Scientist: The target is a ShKT domain-containing protein from Steinernema.

Target sequence: MKISALYTVVVVSAIHHFCASERIDPLCDEYQRWEDEYKCGPKEYLIAYAKHYCYLFTEPDLVATFTPIGKKSVFCIRLCLLDRTQKYLSDKKAPFNATDCAELNRVEHVDFHPECYQECGFCKLQPTDVGAALFKRLSTAFCKKSN

Starting minibinder: MSEAARKLLTFIRKIAPSKADLDEVEELALEVADELGFSPEEKEAVRELFREIAEERGGNPEVKHEFIW

The predicted pose of the binder on its target:
Amino acid sequence: MKISALYTVVVVSAIHHFCASERIDPLCDEYQRWEDEYKCGPKEYLIAYAKHYCYLFTEPDLVATFTPIGKKSVFCIRLCLLDRTQKYLSDKKAPFNATDCAELNRVEHVDFHPECYQECGFCKLQPTDVGAALFKRLSTAFCKKSN
Amino acid sequence: MSEAARKLLTFIRKIAPSKADLDEVEELALEVADELGFSPEEKEAVRELFREIAEERGGNPEVKHEFIW
Repeated sequence: MKISALYTVVVVSAIHHFCASERIDPLCDEYQRWEDEYKCGPKEYLIAYAKHYCYLFTEPDLVATFTPIGKKSVFCIRLCLLDRTQKYLSDKKAPFNATDCAELNRVEHVDFHPECYQECGFCKLQPTDVGAALFKRLSTAFCKKSN
Repeated sequence: MSEAARKLLTFIRKIAPSKADLDEVEELALEVADELGFSPEEKEAVRELFREIAEERGGNPEVKHEFIW
């Protein structure tokens, strides 16, 4: 198989995935599947926060406010949080009671978000990345642990 | 209006901060505007957007900013 034919298939596939992920992102649906199982409620972390913002950061107008590096950082964070949440839930019995749901929210905020923001280079994005500039100030707590 | 100003306004609209957090988010957005060298007119556009959000509630549920993913 010629390299040019492989590049053509890969590029076309990547373009289709990019367009689909701007509107439909099956990764963010994992938060709904977890909610269906653990039943924390529509106003708790999995739905009101995680699913909401996971989808929000795929919207074309919002994504366009980031530089290419900022876009990669945000995508990395979305995957990192999904992975950390999967690992956290893997040994937890469903459904959750209110204490369990509060503890999930606490570890997400205190551990997983700071870890993912720092691992994905979000805290080092340039101030001229306009989407990142305000967002970093809104999420300052997630970057303070980079020491 | 500069490209940076359009992007900042777009970001604010999409995030649509809760009414409970509006004053804090506006302060942070104006700090960003200063850092990026916005004109007085561009800063006023930012302030006007926050007034619009305060009057109409952006459309997002009330989510506290400590949970901005």

Colleague: All structures and effects on binding here are computed, so they are presumably reasonable guesses, but none is a measurement.

Scientist: What does I68P do in the binder's tail?

Colleague: Ile68 lies against target Phe135 and Leu138, and its backbone hydrogen bonds to target Tyr49 and Tyr117. With proline, predicted affinity is about unchanged, so the starting design remains the parent, the one we build on. Pro68 touches target Ala141 and Phe142 instead, perhaps trading one set of contacts for a comparable one.

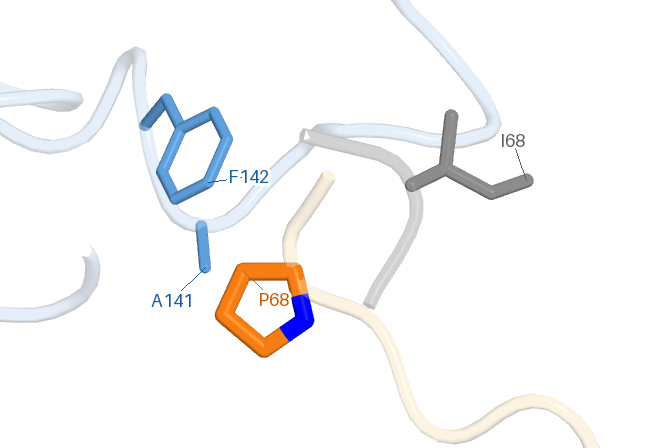
I68P beside target Ala141 and Phe142, with the old side chain gray, the new one orange and target residues blue. These views use one predicted model apiece and draw its polar contacts as dashes; the discussion ignores those that don't recur across predictions.

Scientist: What about K7Q, F11Q and I15E in the first helix?

Colleague: Lys7 touches target Thr65 and Val130. Phe11 nestles among target Phe57, Leu62, Phe66, Gly131, Leu134 and Phe135, while Ile15 grazes the edge of that patch. The modelled interaction gets much weaker, and the parent stays. No reliable binding arrangement emerges, probably because polar side chains suit this oily surface poorly.

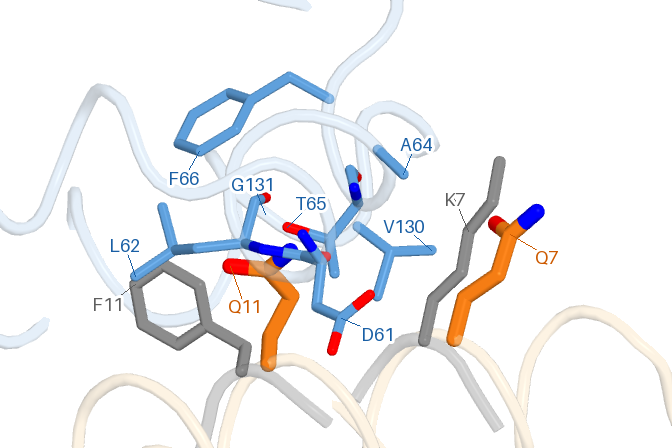
F11Q and K7Q overlaid on the parent's pose, near target Leu62, Thr65 and Val130.

Scientist: And F11D, K14Y and V32P?

Colleague: Besides Phe11, this replaces Lys14, which forms a salt bridge with target Glu59, and second-helix Val32, which meets target Ala133, Leu134 and Arg137. Predicted affinity falls sharply, so none is kept. The binder cannot be placed with confidence. Burying a charge and putting proline in a helix could both contribute.

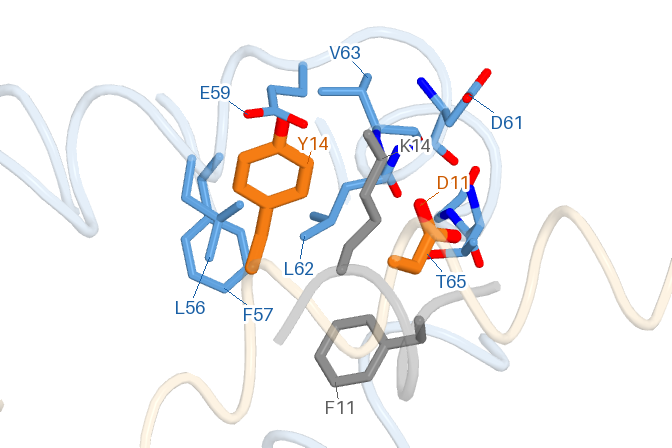
F11D and K14Y overlaid on the parent's pose, near target Phe57, Glu59 and Leu62.

Scientist: How do L8W, L28V and E66L fare?

Colleague: Leu8 rests on target Val130 and Leu134, Leu28 rests on target Arg137 and Leu138, and Glu66 in the tail only brushes the target. This is a far poorer predicted binder and is dropped. Its placement is uncertain. Tryptophan may crowd the interface while valine shortens a useful contact, but their effects cannot be separated.

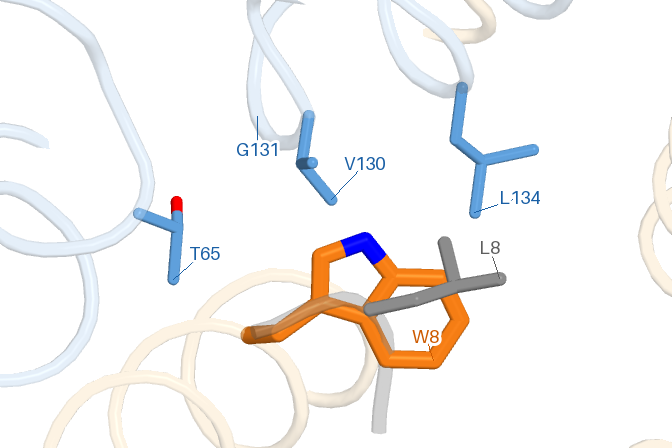
L8W overlaid on the parent's pose, near target Val130 and Leu134.

Scientist: What happens with F11E alone?

Colleague: It replaces the ring lying between target Leu62, Phe66, Leu134 and their neighbours. Predicted affinity decreases steeply, and Phe11 stays. One substitution is enough to leave no convincing complex, likely because glutamate must shed water to enter a hydrophobic pocket that offers its charge no partner.

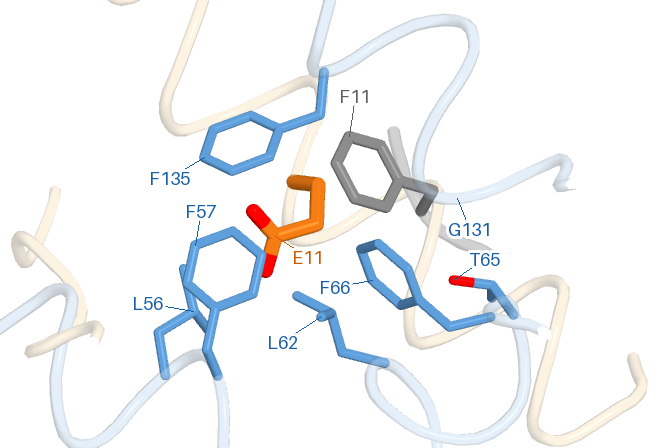
F11E overlaid on the parent's pose, among target Phe57, Leu62, Phe66 and Phe135.

Scientist: And K7L?

Colleague: Lys7 lies along target Thr65 and Val130. Predicted affinity holds roughly steady, and the parent is retained. Leucine touches the same residues, suggesting that lysine's hydrocarbon stem matters more here than its charge. The binder's tail also loses some contacts with target Tyr49 and Phe135, with no evident net cost.

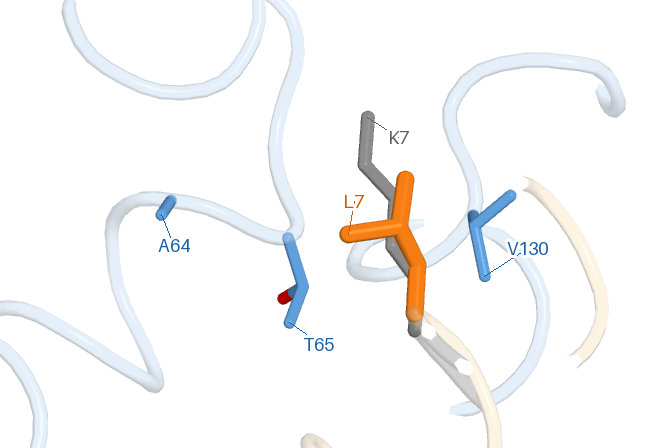
K7L beside target Ala64, Thr65 and Val130.

Scientist: What does K14V do?

Colleague: Lys14 pairs with target Glu59 and leans on target Asp61 and Leu62. The modelled interaction is about as strong as before, so the parent stands. Valine keeps only the Leu62 contact, while binder Ile15, Ser18 and His65 pick up target Leu62, His52 and Tyr49, respectively. Either the salt bridge is worth little or these gains offset its loss.

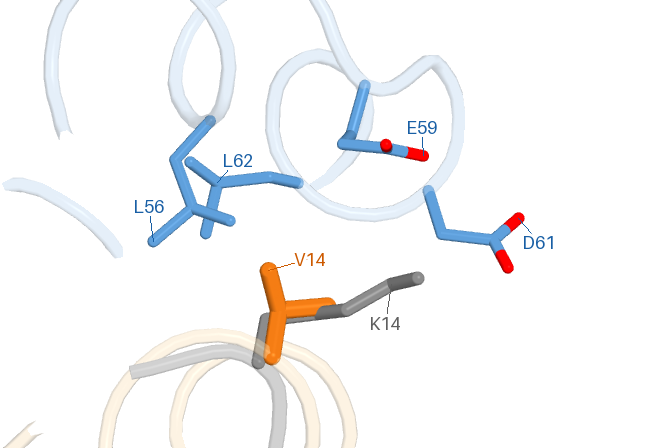
K14V beside target Glu59, Asp61 and Leu62.

Scientist: How about I15Y, H65I and W69F?

Colleague: Ile15 skims target Tyr53, Leu56, Phe57 and Leu62, and His65 has no consistent partner. Terminal Trp69 sits among target residues including Tyr53, Phe57 and Ile77, its backbone bonded to target Tyr49 and His113. Predicted affinity falls a long way, and the variant is discarded. No dependable pose remains. Tyrosine might be too bulky at position 15, though either tail substitution could also be responsible.

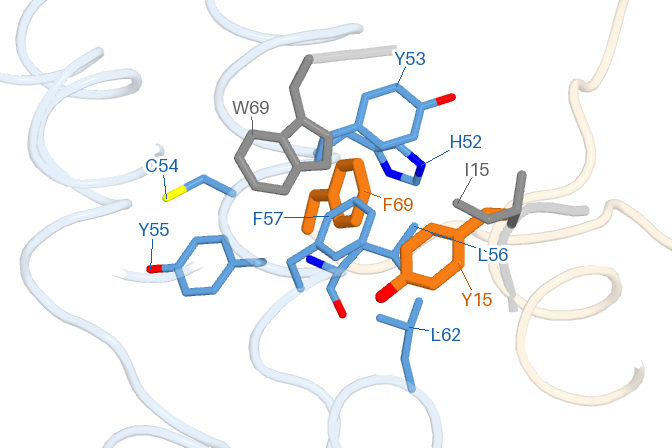
W69F and I15Y overlaid on the parent's pose, near target Tyr53, Leu56 and Phe57.

Scientist: What does V32F do by itself?

Colleague: Val32 fits against target Ala133, Leu134 and Arg137. Phenylalanine makes a much poorer predicted binder, so valine stays. The ring keeps those partners and adds target Val130, and the tail gains contacts too, while binder Leu28 loses target Arg137. The contacts hardly explain so large a drop. Possibly the bigger side chain disturbs how the helix sits.

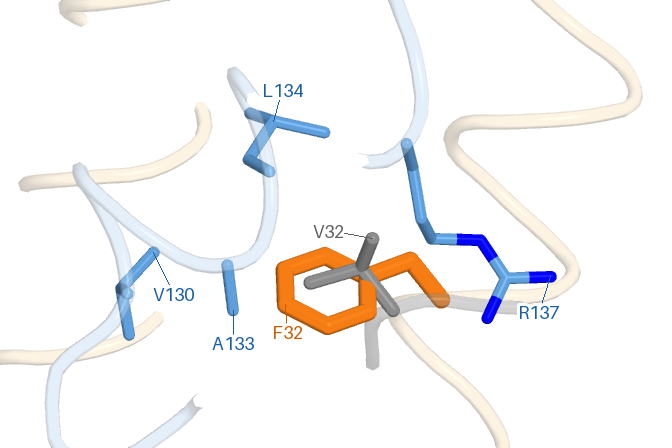
V32F beside target Val130, Ala133, Leu134 and Arg137.

Scientist: And F11W with I15R?

Colleague: Phe11 occupies the target's hydrophobic pocket, with Ile15 a helical turn away at its rim. The modelled interaction gets far weaker, and neither is adopted. The binder has no well-defined position. Tryptophan may be too large despite being aromatic, or arginine may bring charge too near the nonpolar patch.

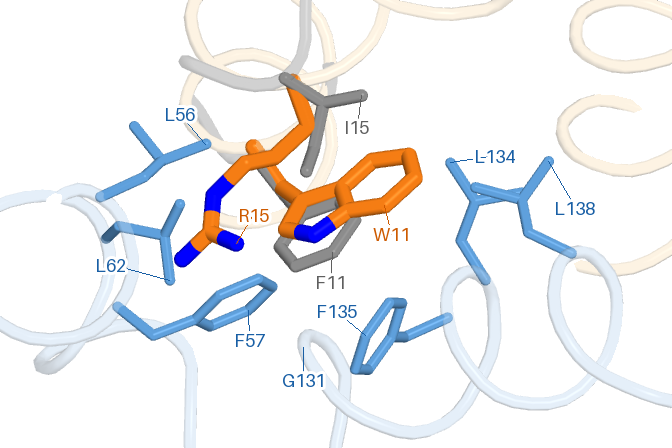
F11W and I15R overlaid on the parent's pose, near target Leu56, Phe57, Leu62 and Phe135.

Scientist: What about S18H?

Colleague: Ser18, at the end of the first helix, makes no lasting contact with the target. Predicted affinity rises, and this variant becomes the parent. His18 packs against target His52 and hydrogen bonds to it, so its longer reach probably bridges a gap. Binder Ile15, His65 and Phe67 also gain contacts, although binder Ile68 and Trp69 lose their backbone bonds to target Tyr49.

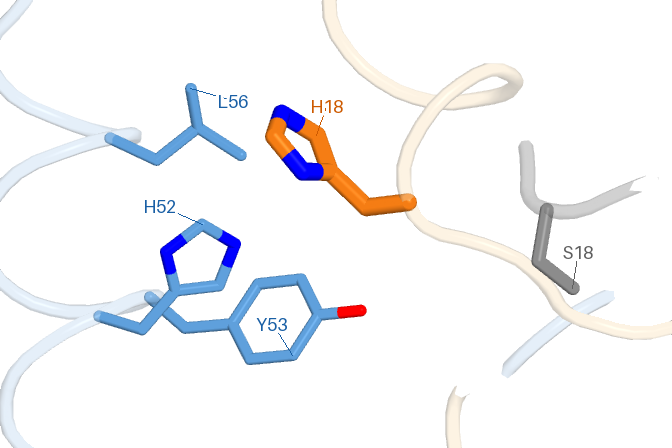
S18H beside target His52, Tyr53 and Leu56.

Scientist: How do F11I and A29F do on that parent?

Colleague: Phe11 still fills its pocket, and Ala29 in the second helix sits against target Leu134. Predicted affinity decreases greatly, so both are left behind. There is no trustworthy pose to inspect. Branched isoleucine may fill the pocket less well than a flat ring, and phenylalanine may not fit where alanine does.

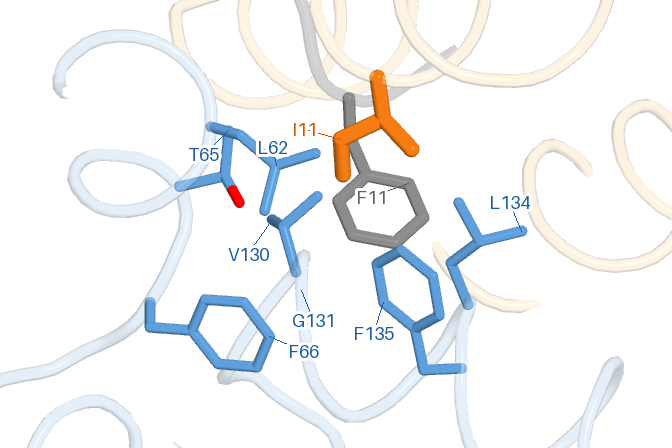
F11I among target Leu62, Phe66, Leu134 and Phe135.

Scientist: What about K19L, V63I and W69G, all in loops?

Colleague: Lys19 only grazes target Tyr53 and Leu138, and in this parent neither Val63 nor Trp69 holds a steady contact. The variant is a better predicted binder, and all three carry forward. Leu19 settles on target Leu138, Ile63 meets target Lys43, and the Gly69 backbone bonds to target His113. Among other shifts, binder Ile68 regains its bond to target Tyr49, while binder Leu28 leaves target Leu138. Added nonpolar contact and a more flexible terminus may both help, but no substitution can be credited alone.

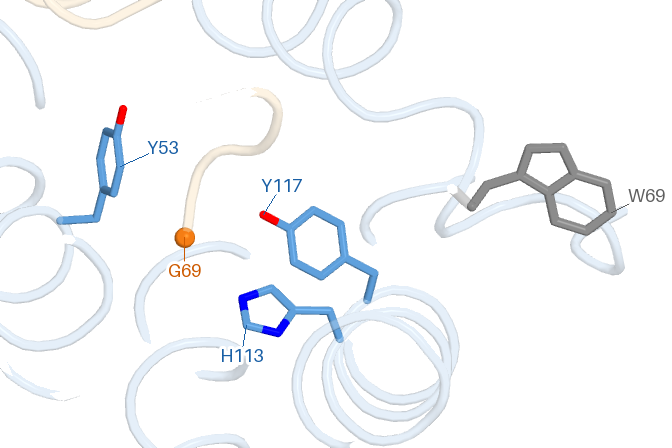
W69G near target Tyr53, His113 and Tyr117.

Scientist: And L8V, F11H and I68Q?

Colleague: Leu8 and Phe11 cover the patch around target Leu134, and Ile68 lies against target Tyr53, Phe135 and Leu138. The modelled interaction weakens greatly, leaving the parent in place. No clear docking arrangement appears. Shrinking one hydrophobic side chain and making two others polar plausibly leaves too little nonpolar surface to bury.

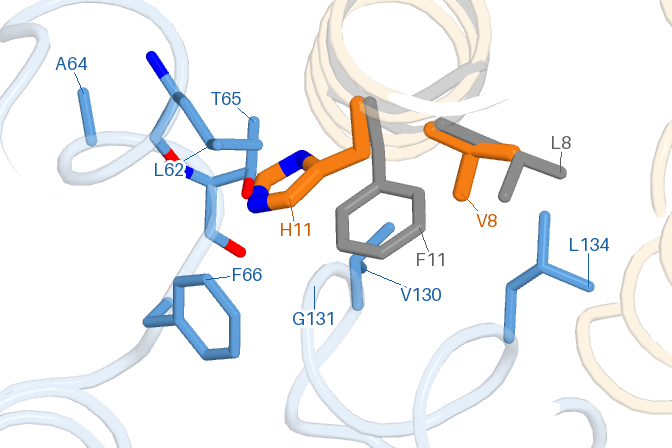
F11H and L8V overlaid on the parent's pose, near target Leu62, Phe66, Val130 and Leu134.

Scientist: What comes of L28M, E31H and G69L?

Colleague: Leu28 touches target Arg137, Glu31 forms a salt bridge with it, and Gly69 bonds to target His113. Predicted affinity is essentially level, so the parent is kept. Met28 adds target Leu138, and Leu69 keeps the backbone bond while reaching target Tyr53, Phe57, Ile77, Arg78 and Phe135. However, His31 scarcely reaches Arg137, and binder Val32, Leu36 and Ile68 lose contacts. The gains and losses may cancel.

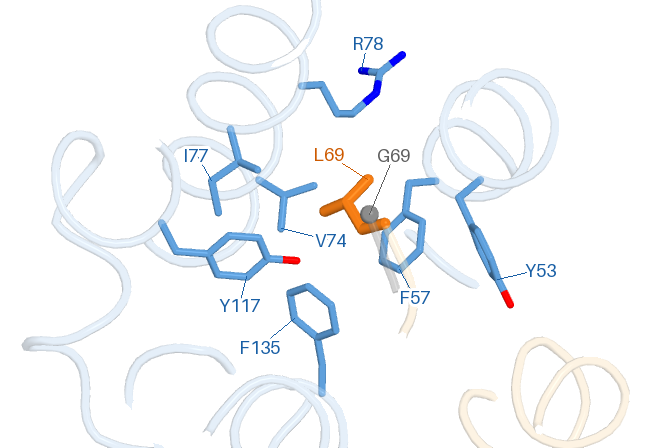
G69L among target Tyr53, Phe57, Ile77, Arg78 and Phe135.

Scientist: How about H65L, F67A and I68Y?

Colleague: His65 now hydrogen bonds to target Ala48 and Tyr53, and Phe67 rests on target Ala141 and Phe142. Ile68 covers the patch around target Phe135, and its backbone, like that of Phe67, bonds to target Tyr49. Predicted affinity falls heavily, and the variant is set aside. Leu65 only brushes the target, and Ala67 and Tyr68 find no stable partners, suggesting that the tail loses its hold.

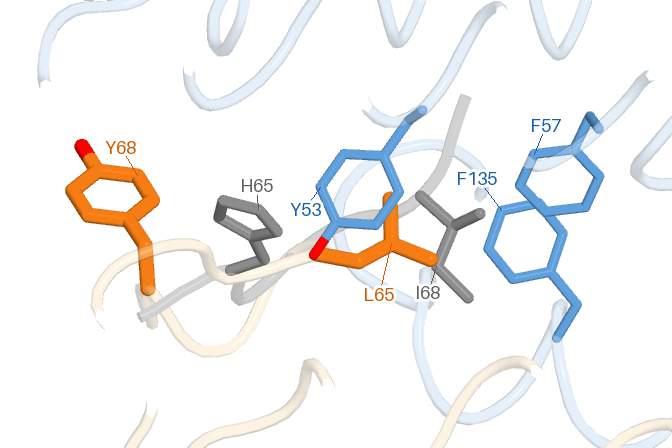
I68Y and H65L near target Tyr53, Phe57 and Phe135.

Scientist: And F67H with I68P?

Colleague: Phe67 and Ile68 make those same contacts, with the Ile68 backbone also bonded to target Tyr117. The modelled interaction gets stronger, making this the new parent. Both positions keep their backbone bonds to target Tyr49, and His67 adds a hydrogen bond to the backbone of target Leu138. Pro68 retains isoleucine's packing partners, and its backbone bonds to target Ser139 in place of Tyr117. Proline may stiffen the tail in a suitable shape, but it is neutral in the starting design, so the gain may depend on His67 or the substitutions adopted since.

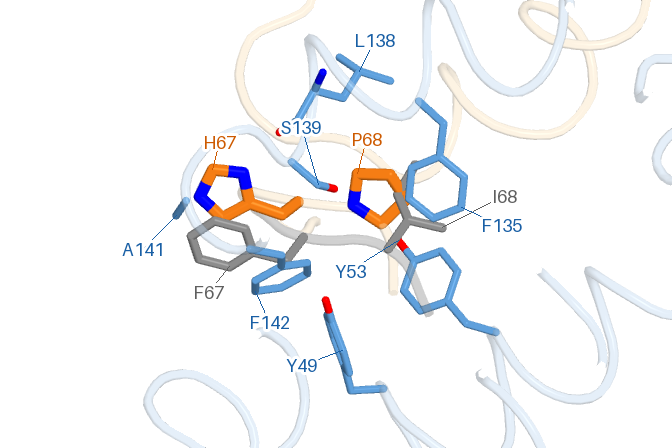
I68P and F67H beside target Tyr49, Tyr53, Phe135, Leu138 and Ser139.

Scientist: What do E31A, E66V and G69T do?

Colleague: Glu31 pairs with target Arg137, Glu66 lightly touches target Leu138, and the Gly69 backbone bonds to target Tyr49 and His113. Predicted affinity decreases, so the parent stays. Ala31 loses the salt bridge, Val66 has no regular partner, and Thr69 keeps only His113. Binder Leu28 and Pro68 also lose target Leu138 and Ser139, respectively. Since the variant containing E31H gives up the same bridge without net cost, a disturbed tail may contribute here.

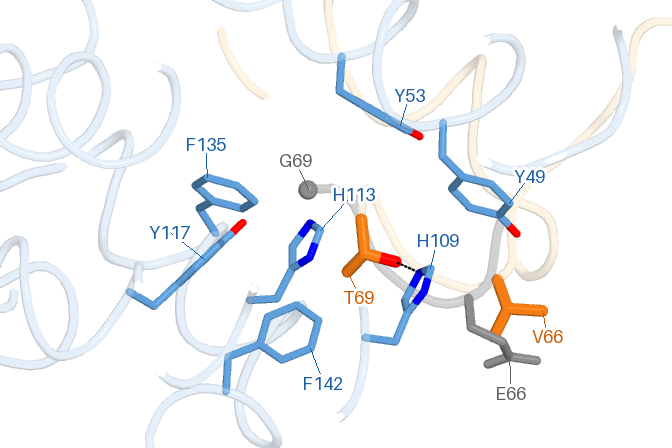
G69T and E66V near target Tyr49, Tyr53 and His113.

Scientist: Which design is best overall?

Colleague: The one carrying S18H, K19L, V63I, F67H, I68P and W69G. It is a far better predicted binder than the starting design, with a confidently modelled interface.

Final sequence: MSEAARKLLTFIRKIAPHLADLDEVEELALEVADELGFSPEEKEAVRELFREIAEERGGNPEIKHEHPG

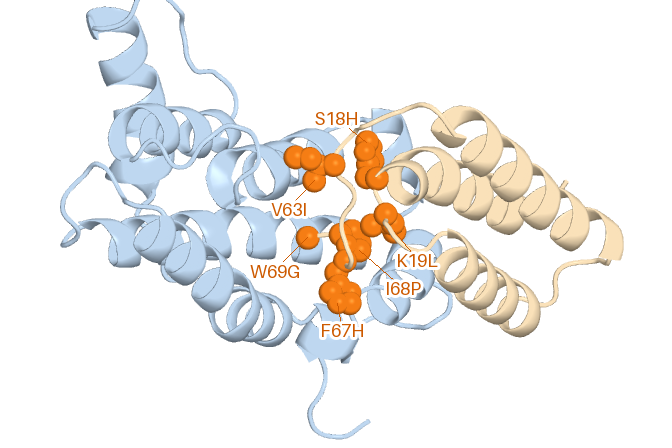
The whole final complex, with the target pale blue, the binder pale orange and side chains that differ from the start as orange spheres.

Scientist: So what does this target want from a binder?

Colleague: The predictions favor a closely fitted hydrophobic centre, with binder Phe11 in the pocket around target Leu62, Phe66, Leu134 and Phe135. Every variant replacing it has much lower predicted affinity, although only glutamate is tested alone. Binder Leu8, Ala29 and Val32 surround target Leu134, and position 32 appears to need a compact side chain.

Further out, they favor histidine at binder position 18 against target His52 and, as part of a combination, leucine at 19 against target Leu138. Binder Glu31 and Glu35 pair with target Arg137, while binder positions 7 and 14 each tolerate losing their charge. The favored tail combines hydrogen-bonding His65 and His67 with Pro68 and Gly69, presenting its backbone to target Tyr49, His113 and Ser139.

The predictions argue against charge in the central pocket, bulk at binder position 32, and stripping the tail's hydrogen bonds and packing together. Extra contacts alone do not guarantee a stronger modelled interaction.